A surface that sets greasy side chains beside charged ones and an exposed β-strand poses a mixed problem: a partner must cover the hydrocarbon, pair with the backbone and accommodate the charges all at once. Such was the site on the halobacterial output domain-containing protein from Halobacteriales, approached here with a nanobody. The changes in binding described below were predicted, as were the structures, and none was measured.

Target sequence: MAVTETNATQLPRTDSDELCYRIVSAVAERRGVDADEIEDRLFDVVDVDALDRLLGGPASDAELEVSFTLAGVEVLVTADRTVLVTGVVE

Starting nanobody, numbered sequentially along the chain: EVQLVESGGGLVQPGGSLRLSCAASDYTVSGNVMGWYRQAPGKGREFVAAILAENVFAYADSVKGRFTISRDNSKNTVYLQMNSLRAEDTAVYYCAALVLSPPPRTYWGQGTQVTVSS

This is the structural model for those sequences.
């Protein structure tokens, strides 16, 4: 159950939930569309749990970057889970 | 049983190129996470590259722009194209099948030696 005004302080997001939020937010802002639409598309493109486990698991000592296209936006995720929008592709 | 067989390693001069191949059996590379790791003498195994989905790629910063991971689903094979090779790329390169859903596990190939020397 989502709790409005207090959800940031009651339950911490999992790392994969936080990563999903960052990707969805960055793309939705760049495209000017609803986050819900972007979230649905994200789940079609990549398994975010797998991405999160890769960033935190066997590659943890490497400086790695993950790249993909989502909703016509080029996305880069760095090893510290910083999400960058690097371009628009139609 | 999952089997991963690497090939394509060898001796190459600095600045040269090699393409590694990883043929998989009893494991479908399409729709699954495949990667390459390497281990230099006296060092731990380090991440090189992974393909997480058709257009989702990960690279270690040290190889970004020089190495390209790809796959050919019809041959159930993953490739690592290595360009602009440097002495520090010398290592045994391992193909990996990364099962990241619980319970997580990694299947490893036997490795193929890449040596970059003048």

In the starting model, the binder's CDR2 residues Phe57 and Tyr59 and framework Asp61 formed backbone hydrogen bonds with target Ser67, Glu65 and Glu63, respectively. Binder Phe47, Leu52 and Val56 covered nonpolar side chains, while CDR3 leaned on the helix bearing target Ala50 and Arg53. Each mutant was compared with the baseline, the best design up to that point.

## Mutant N55D

Binder Asn55, in CDR2, grazed target Ser67, Phe68 and Thr69. The N55D variant was predicted to engage the target about as strongly as the baseline did, and was not retained. Asp55 still brushed Ser67 and Phe68, while new packing appeared elsewhere against target Ala50 and Leu54. A residue so peripheral could probably take a charge at little cost.

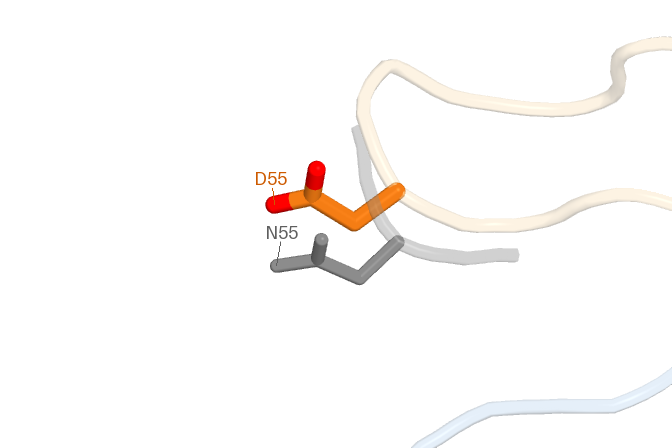
The N55D substitution, with the old side chain gray and the new one orange; target residues, blue in these close-ups, are too distant to appear here. Each close-up shows one of several predicted models, with close polar atoms joined by dashes; the text follows the consensus of the predictions, so the two can differ.

## Mutant A53F/V56Y

In CDR2, Ala53 lightly touched target Val45, and Val56 nestled against Val45, Val46 and Phe68. Bearing A53F and V56Y, the binder was predicted to bind far less strongly. No reliable arrangement of the complex emerged. Either aromatic ring may have crowded this nonpolar patch, but their effects could not be separated.

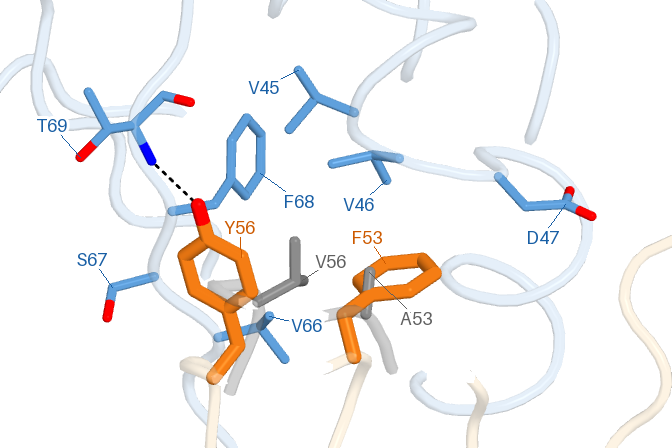
A53F and V56Y beside target Val45, Val46, Asp47 and Val66 through Thr69.

## Mutant A50W

Binder Ala50, at the start of CDR2, made only glancing contact with target Leu54. In this binder, A50W sharply reduced predicted binding. The mutant could not be placed on the target with confidence. Alanine's slight contact evidently did not signal a large cavity, and the indole probably had nowhere to go.

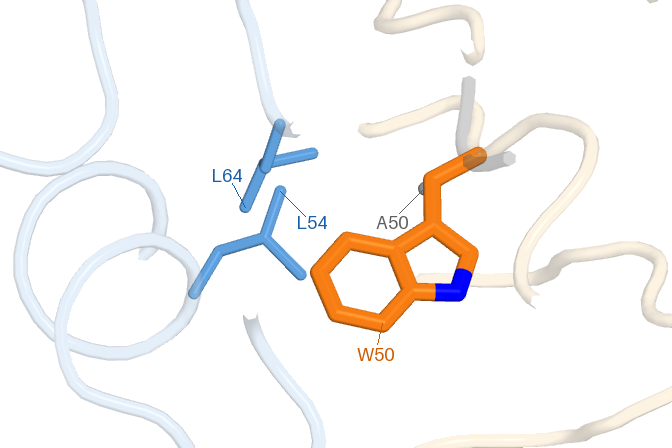
A50W with target Leu54 and Leu64.

## Mutant V33T/N55G

Binder Val33, in CDR1, had no persistent target contact, and Asn55 skimmed the strand around target Ser67. The variant combining V33T and N55G was predicted to engage the target more strongly, and it became the baseline. Thr33 likewise lacked a steady partner, and Gly55 only brushed Ser67 and Phe68, so contacts did not explain the gain. Glycine may have eased a turn in CDR2, although neither substitution could be credited alone.

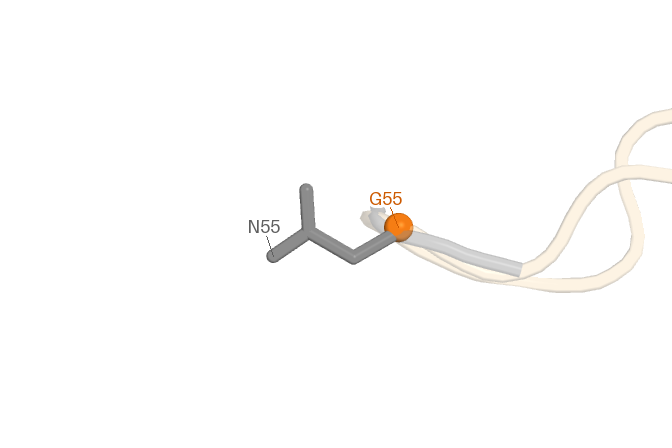
N55G, with no target residue near enough to be drawn.

## Mutant V56N

In the new baseline, binder Val56 rested on target Val46 and Phe68. With the V56N substitution, the binder was expected to bind much less strongly. The model no longer settled on a trustworthy complex. Asparagine is close to valine in size, but burying its amide against hydrocarbon would presumably cost hydrogen bonds to water without replacing them.

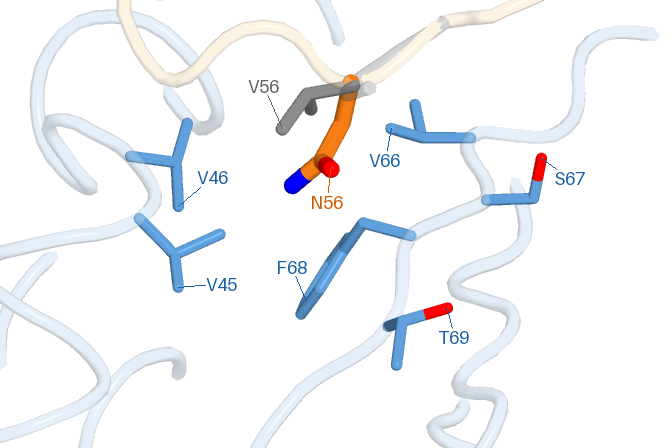
V56N, laid onto the earlier design's pose, among target Val45, Val46 and Val66 through Thr69.

## Mutant G55Q

Binder Gly55 lay at the fringe of target Ser67 and Phe68. G55Q greatly reduced predicted binding, and left the binder's placement uncertain. With so little contact to lose, the cause may have been conformational: some turns require backbone angles that glycine, asparagine and aspartate adopt more readily than glutamine does.

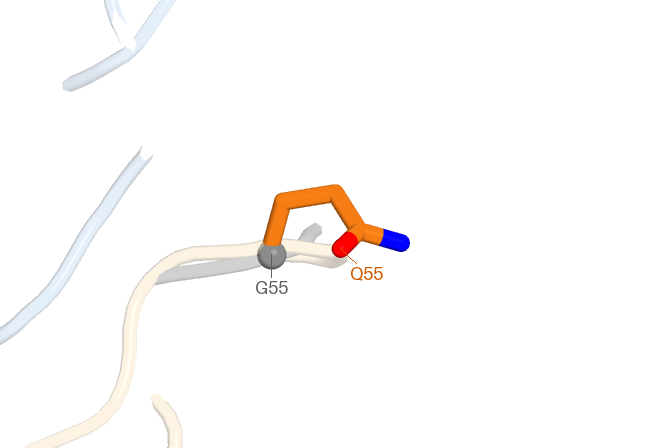
G55Q, with no target residue within drawing range.

## Mutant A53G

The methyl group of binder Ala53 just reached target Val45. The A53G variant engaged the target far less strongly than the baseline in the prediction, which yielded no dependable binding geometry. So faint a contact hardly accounted for the loss. Glycine here may instead have loosened the loop that presented Leu52 and Val56.

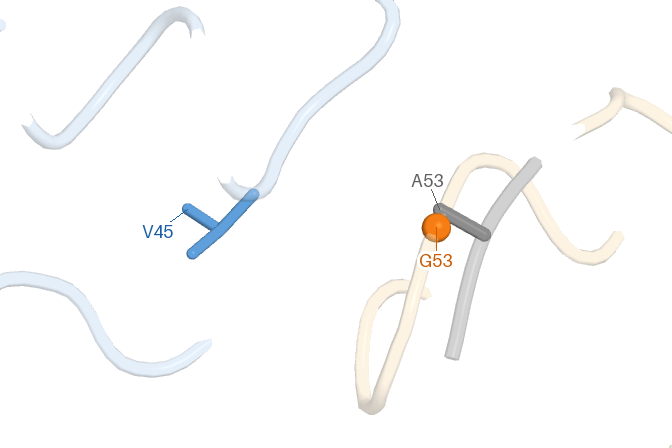
A53G next to target Val45.

## Mutant Y59N

Binder Tyr59, at the end of CDR2, was hydrogen-bonded to target Glu65, backbone to backbone. Carrying Y59N, the binder was predicted to bind more strongly, and this mutant became the baseline. Asn59 kept the same bond. The aromatic ring was apparently dispensable, and a smaller polar group may have sat more comfortably beside the glutamate, though no new contact accounted for the gain.

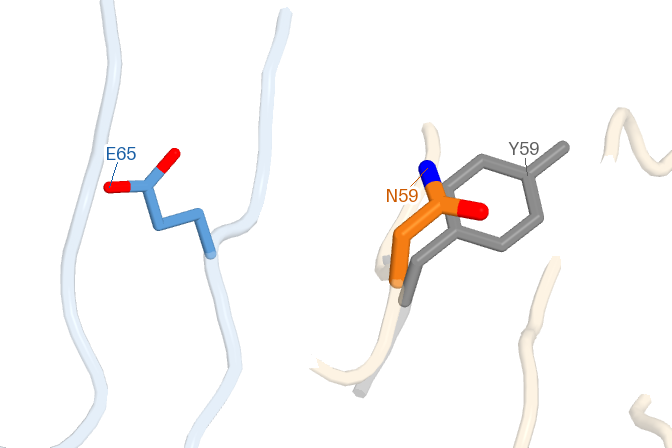
Y59N alongside target Glu65.

## Mutant G55L/L100Q

Binder Gly55 grazed target Ser67 and Phe68, while Leu100 in CDR3 by now lay against Ala50, Arg53, Leu54 and Pro58. Together, G55L and L100Q steeply reduced predicted binding. No credible docked structure was obtained. Leucine could have strained the CDR2 turn, and glutamine could have spoiled a largely nonpolar contact; either might have sufficed.

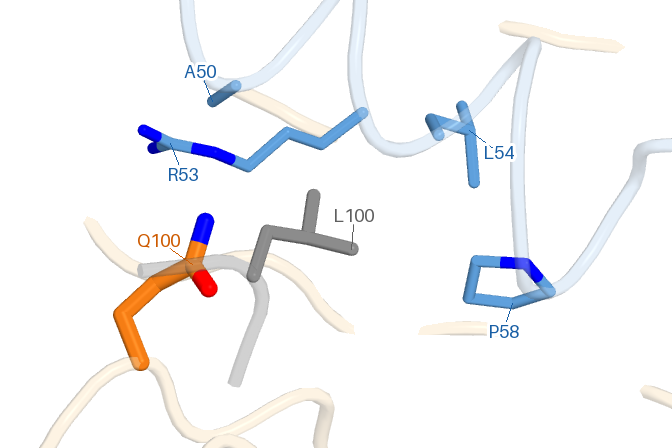
L100Q, laid onto the earlier design's pose, with target Ala50, Arg53, Leu54 and Pro58.

## Mutant N59T

Binder Asn59 paired through its main chain with target Glu65. The N59T variant was predicted to engage the target more strongly than the baseline did, and took its place. Once again the hydrogen bond was preserved. Threonine is β-branched and favors extended conformations, so it plausibly steadied the pairing strand while remaining small and polar.

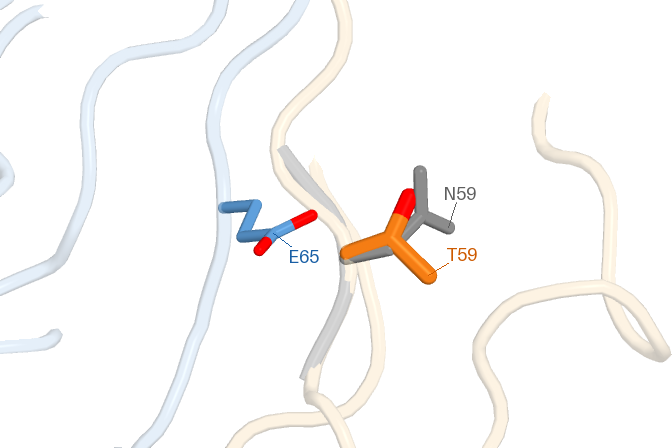
N59T alongside target Glu65.

## Mutant G55S

Binder Gly55 still had only marginal contact with target Ser67 and Phe68. Bearing the G55S substitution, the binder was predicted to bind less strongly. Ser55 brushed the same residues, so the contacts offered no explanation. A penalty for even this small side chain, milder than that for glutamine, fitted the idea that backbone geometry governed the position.

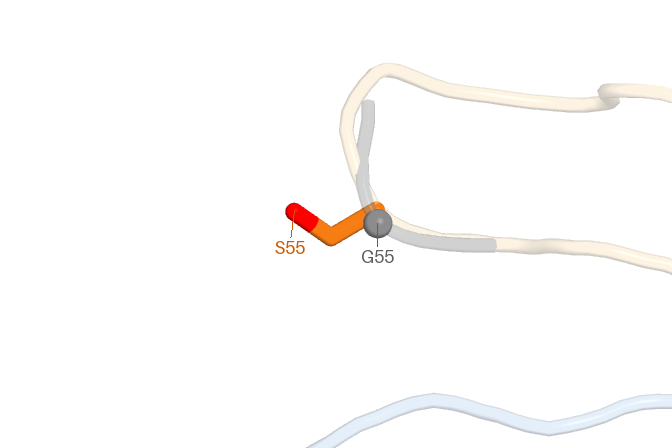
G55S, with no target residue close enough to show.

## Mutant S101F

Binder Ser101, in CDR3, lightly touched target Arg53. S101F greatly reduced computed binding. Phe101 found no lasting partner. Binder Tyr37 lost a hydrogen bond that it made in the baseline to the backbone of target Pro58, and Phe47 left target Ala59 and Ala62. Despite fresh packing against target Ala59 and Val66 by other residues, the ring seemed to have shifted the binder unfavorably.

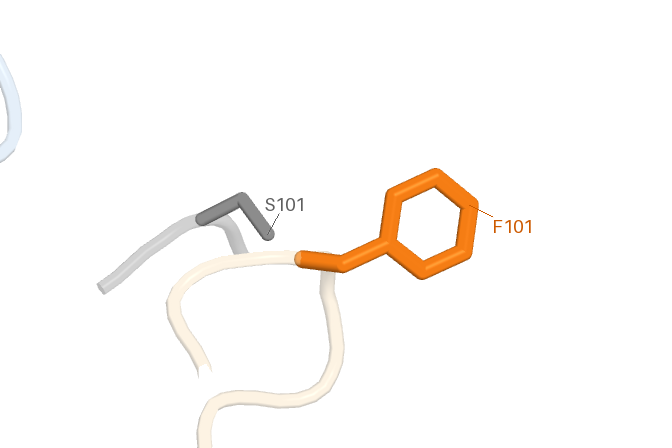
S101F, with the old binder laid onto the new pose and no target residue near enough to draw.

## Mutant L100I

Binder Leu100 spanned target Ala50, Arg53, Leu54 and Pro58. The L100I variant was predicted to engage the target far less strongly than the baseline did. Ile100 met Asp49, Ala50 and Arg53 but no longer reached Leu54 or Pro58. Binder Tyr37 traded its hydrogen bond for packing against target Pro58 and Ala59. Moving the branch nearer the backbone probably spoiled the fit, even with hydrophobicity conserved.

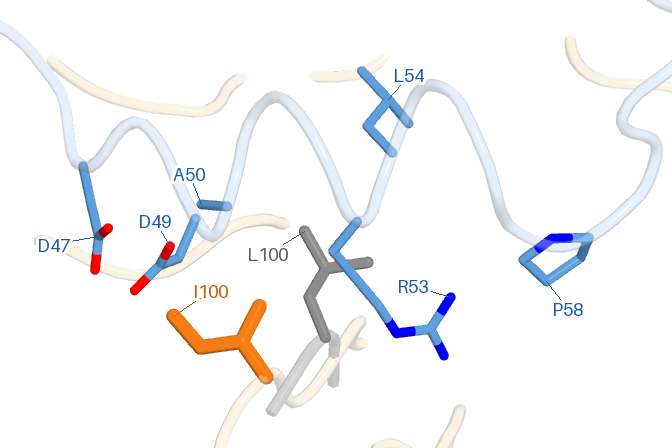
L100I among target Asp47, Asp49, Ala50, Arg53, Leu54 and Pro58.

## Mutant L100M

The baseline's Leu100 bridged the target helix and Pro58 in the following loop. With L100M, the binder was expected to bind much less strongly. Met100, like isoleucine, settled against Asp49, Ala50 and Arg53, giving up Leu54 and Pro58. The hydrogen bond from binder Tyr37 vanished again, and Val56 lost target Val45. A flexible, unbranched chain apparently could not reproduce leucine's forked tip.

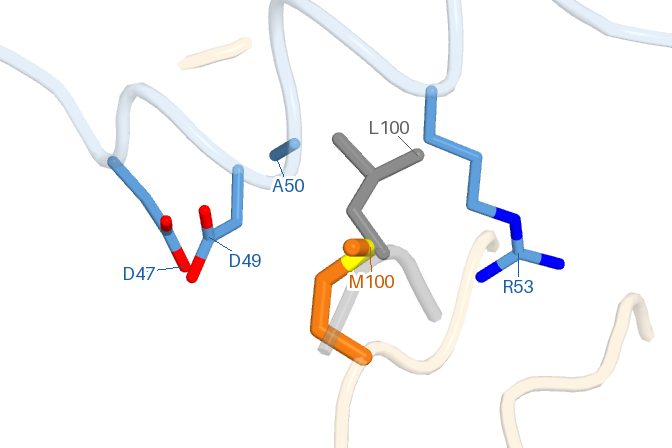
L100M, with the old binder laid onto the new pose, near target Asp47, Asp49, Ala50 and Arg53.

## Mutant T59M/L100P

Binder Thr59 held the backbone bond to target Glu65, and Leu100 covered Ala50, Arg53, Leu54 and Pro58. In combination, T59M and L100P sharply reduced predicted binding. Met59 kept the bond, whereas Pro100 merely grazed Arg53, and binder Leu98 moved from target Pro58 to Leu54. The lost CDR3 packing was the likelier cause, but a contribution from methionine could not be excluded.

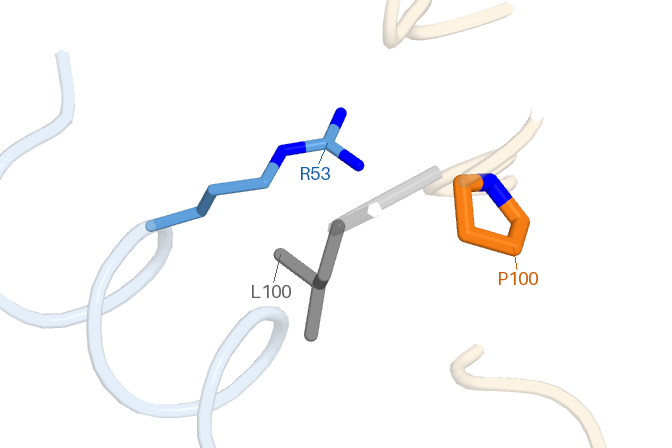
L100P, with the old binder laid onto the new pose, beside target Arg53.

## Mutant S101Y

Binder Ser101 sat at the edge of target Arg53. The S101Y variant was predicted to engage the target far less strongly than the baseline did. Tyr101 made no more than glancing contact with Arg53, and added packing by binder Tyr37 and Leu52 did not compensate. The contacts left the loss unexplained, though both aromatic results suggested that CDR3 tolerated a large ring poorly here.

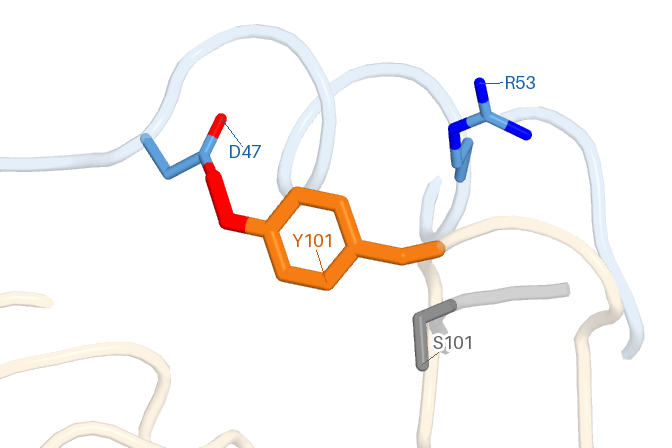
S101Y with target Asp47 and Arg53.

## What the predictions favored

The best design was the baseline established by N59T, which carried V33T, N55G and Y59T relative to the start. It was predicted to bind far more strongly than the starting nanobody, with a confidently modelled interface.

Final sequence: EVQLVESGGGLVQPGGSLRLSCAASDYTVSGNTMGWYRQAPGKGREFVAAILAEGVFATADSVKGRFTISRDNSKNTVYLQMNSLRAEDTAVYYCAALVLSPPPRTYWGQGTQVTVSS

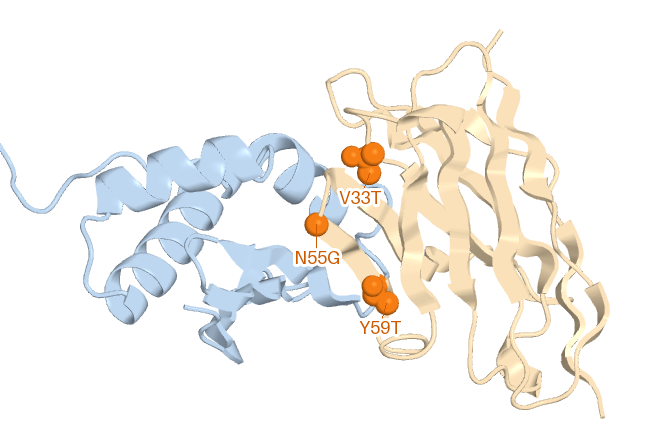
The whole final complex, with the target pale blue, the binder pale orange and the side chains that differ from the start as orange spheres.

The predictions favored a binder that paired its backbone with the target strand through Phe57, Thr59 and Asp61. Binder Lys64 added a salt bridge to target Glu65, although Asp61 remained near the like charges of Glu63 and Glu65. At position 59, a small polar side chain suited to a strand fared best.

Around this pairing, the modelled interface called for closely fitted hydrophobic groups. Binder Val56 covered target Val45, Val46 and Phe68; Leu52 met Leu51 and Leu54; and Phe47 met Ala59, Ala62 and Leu64. In CDR3, Leu100 joined target Ala50, Arg53, Leu54 and Pro58, flanked by Leu98 on Pro58 and Pro102 on Arg53, while binder Tyr37 hydrogen-bonded to the Pro58 backbone.

Residues with little contact mattered too, and the predictions preferred alanine at binder positions 50 and 53, glycine at 55 and serine at 101. They argued against large rings at 50 or 101, glycine at 53, glutamine or serine at 55, a polar amide at 56, and even conservative replacements for Leu100.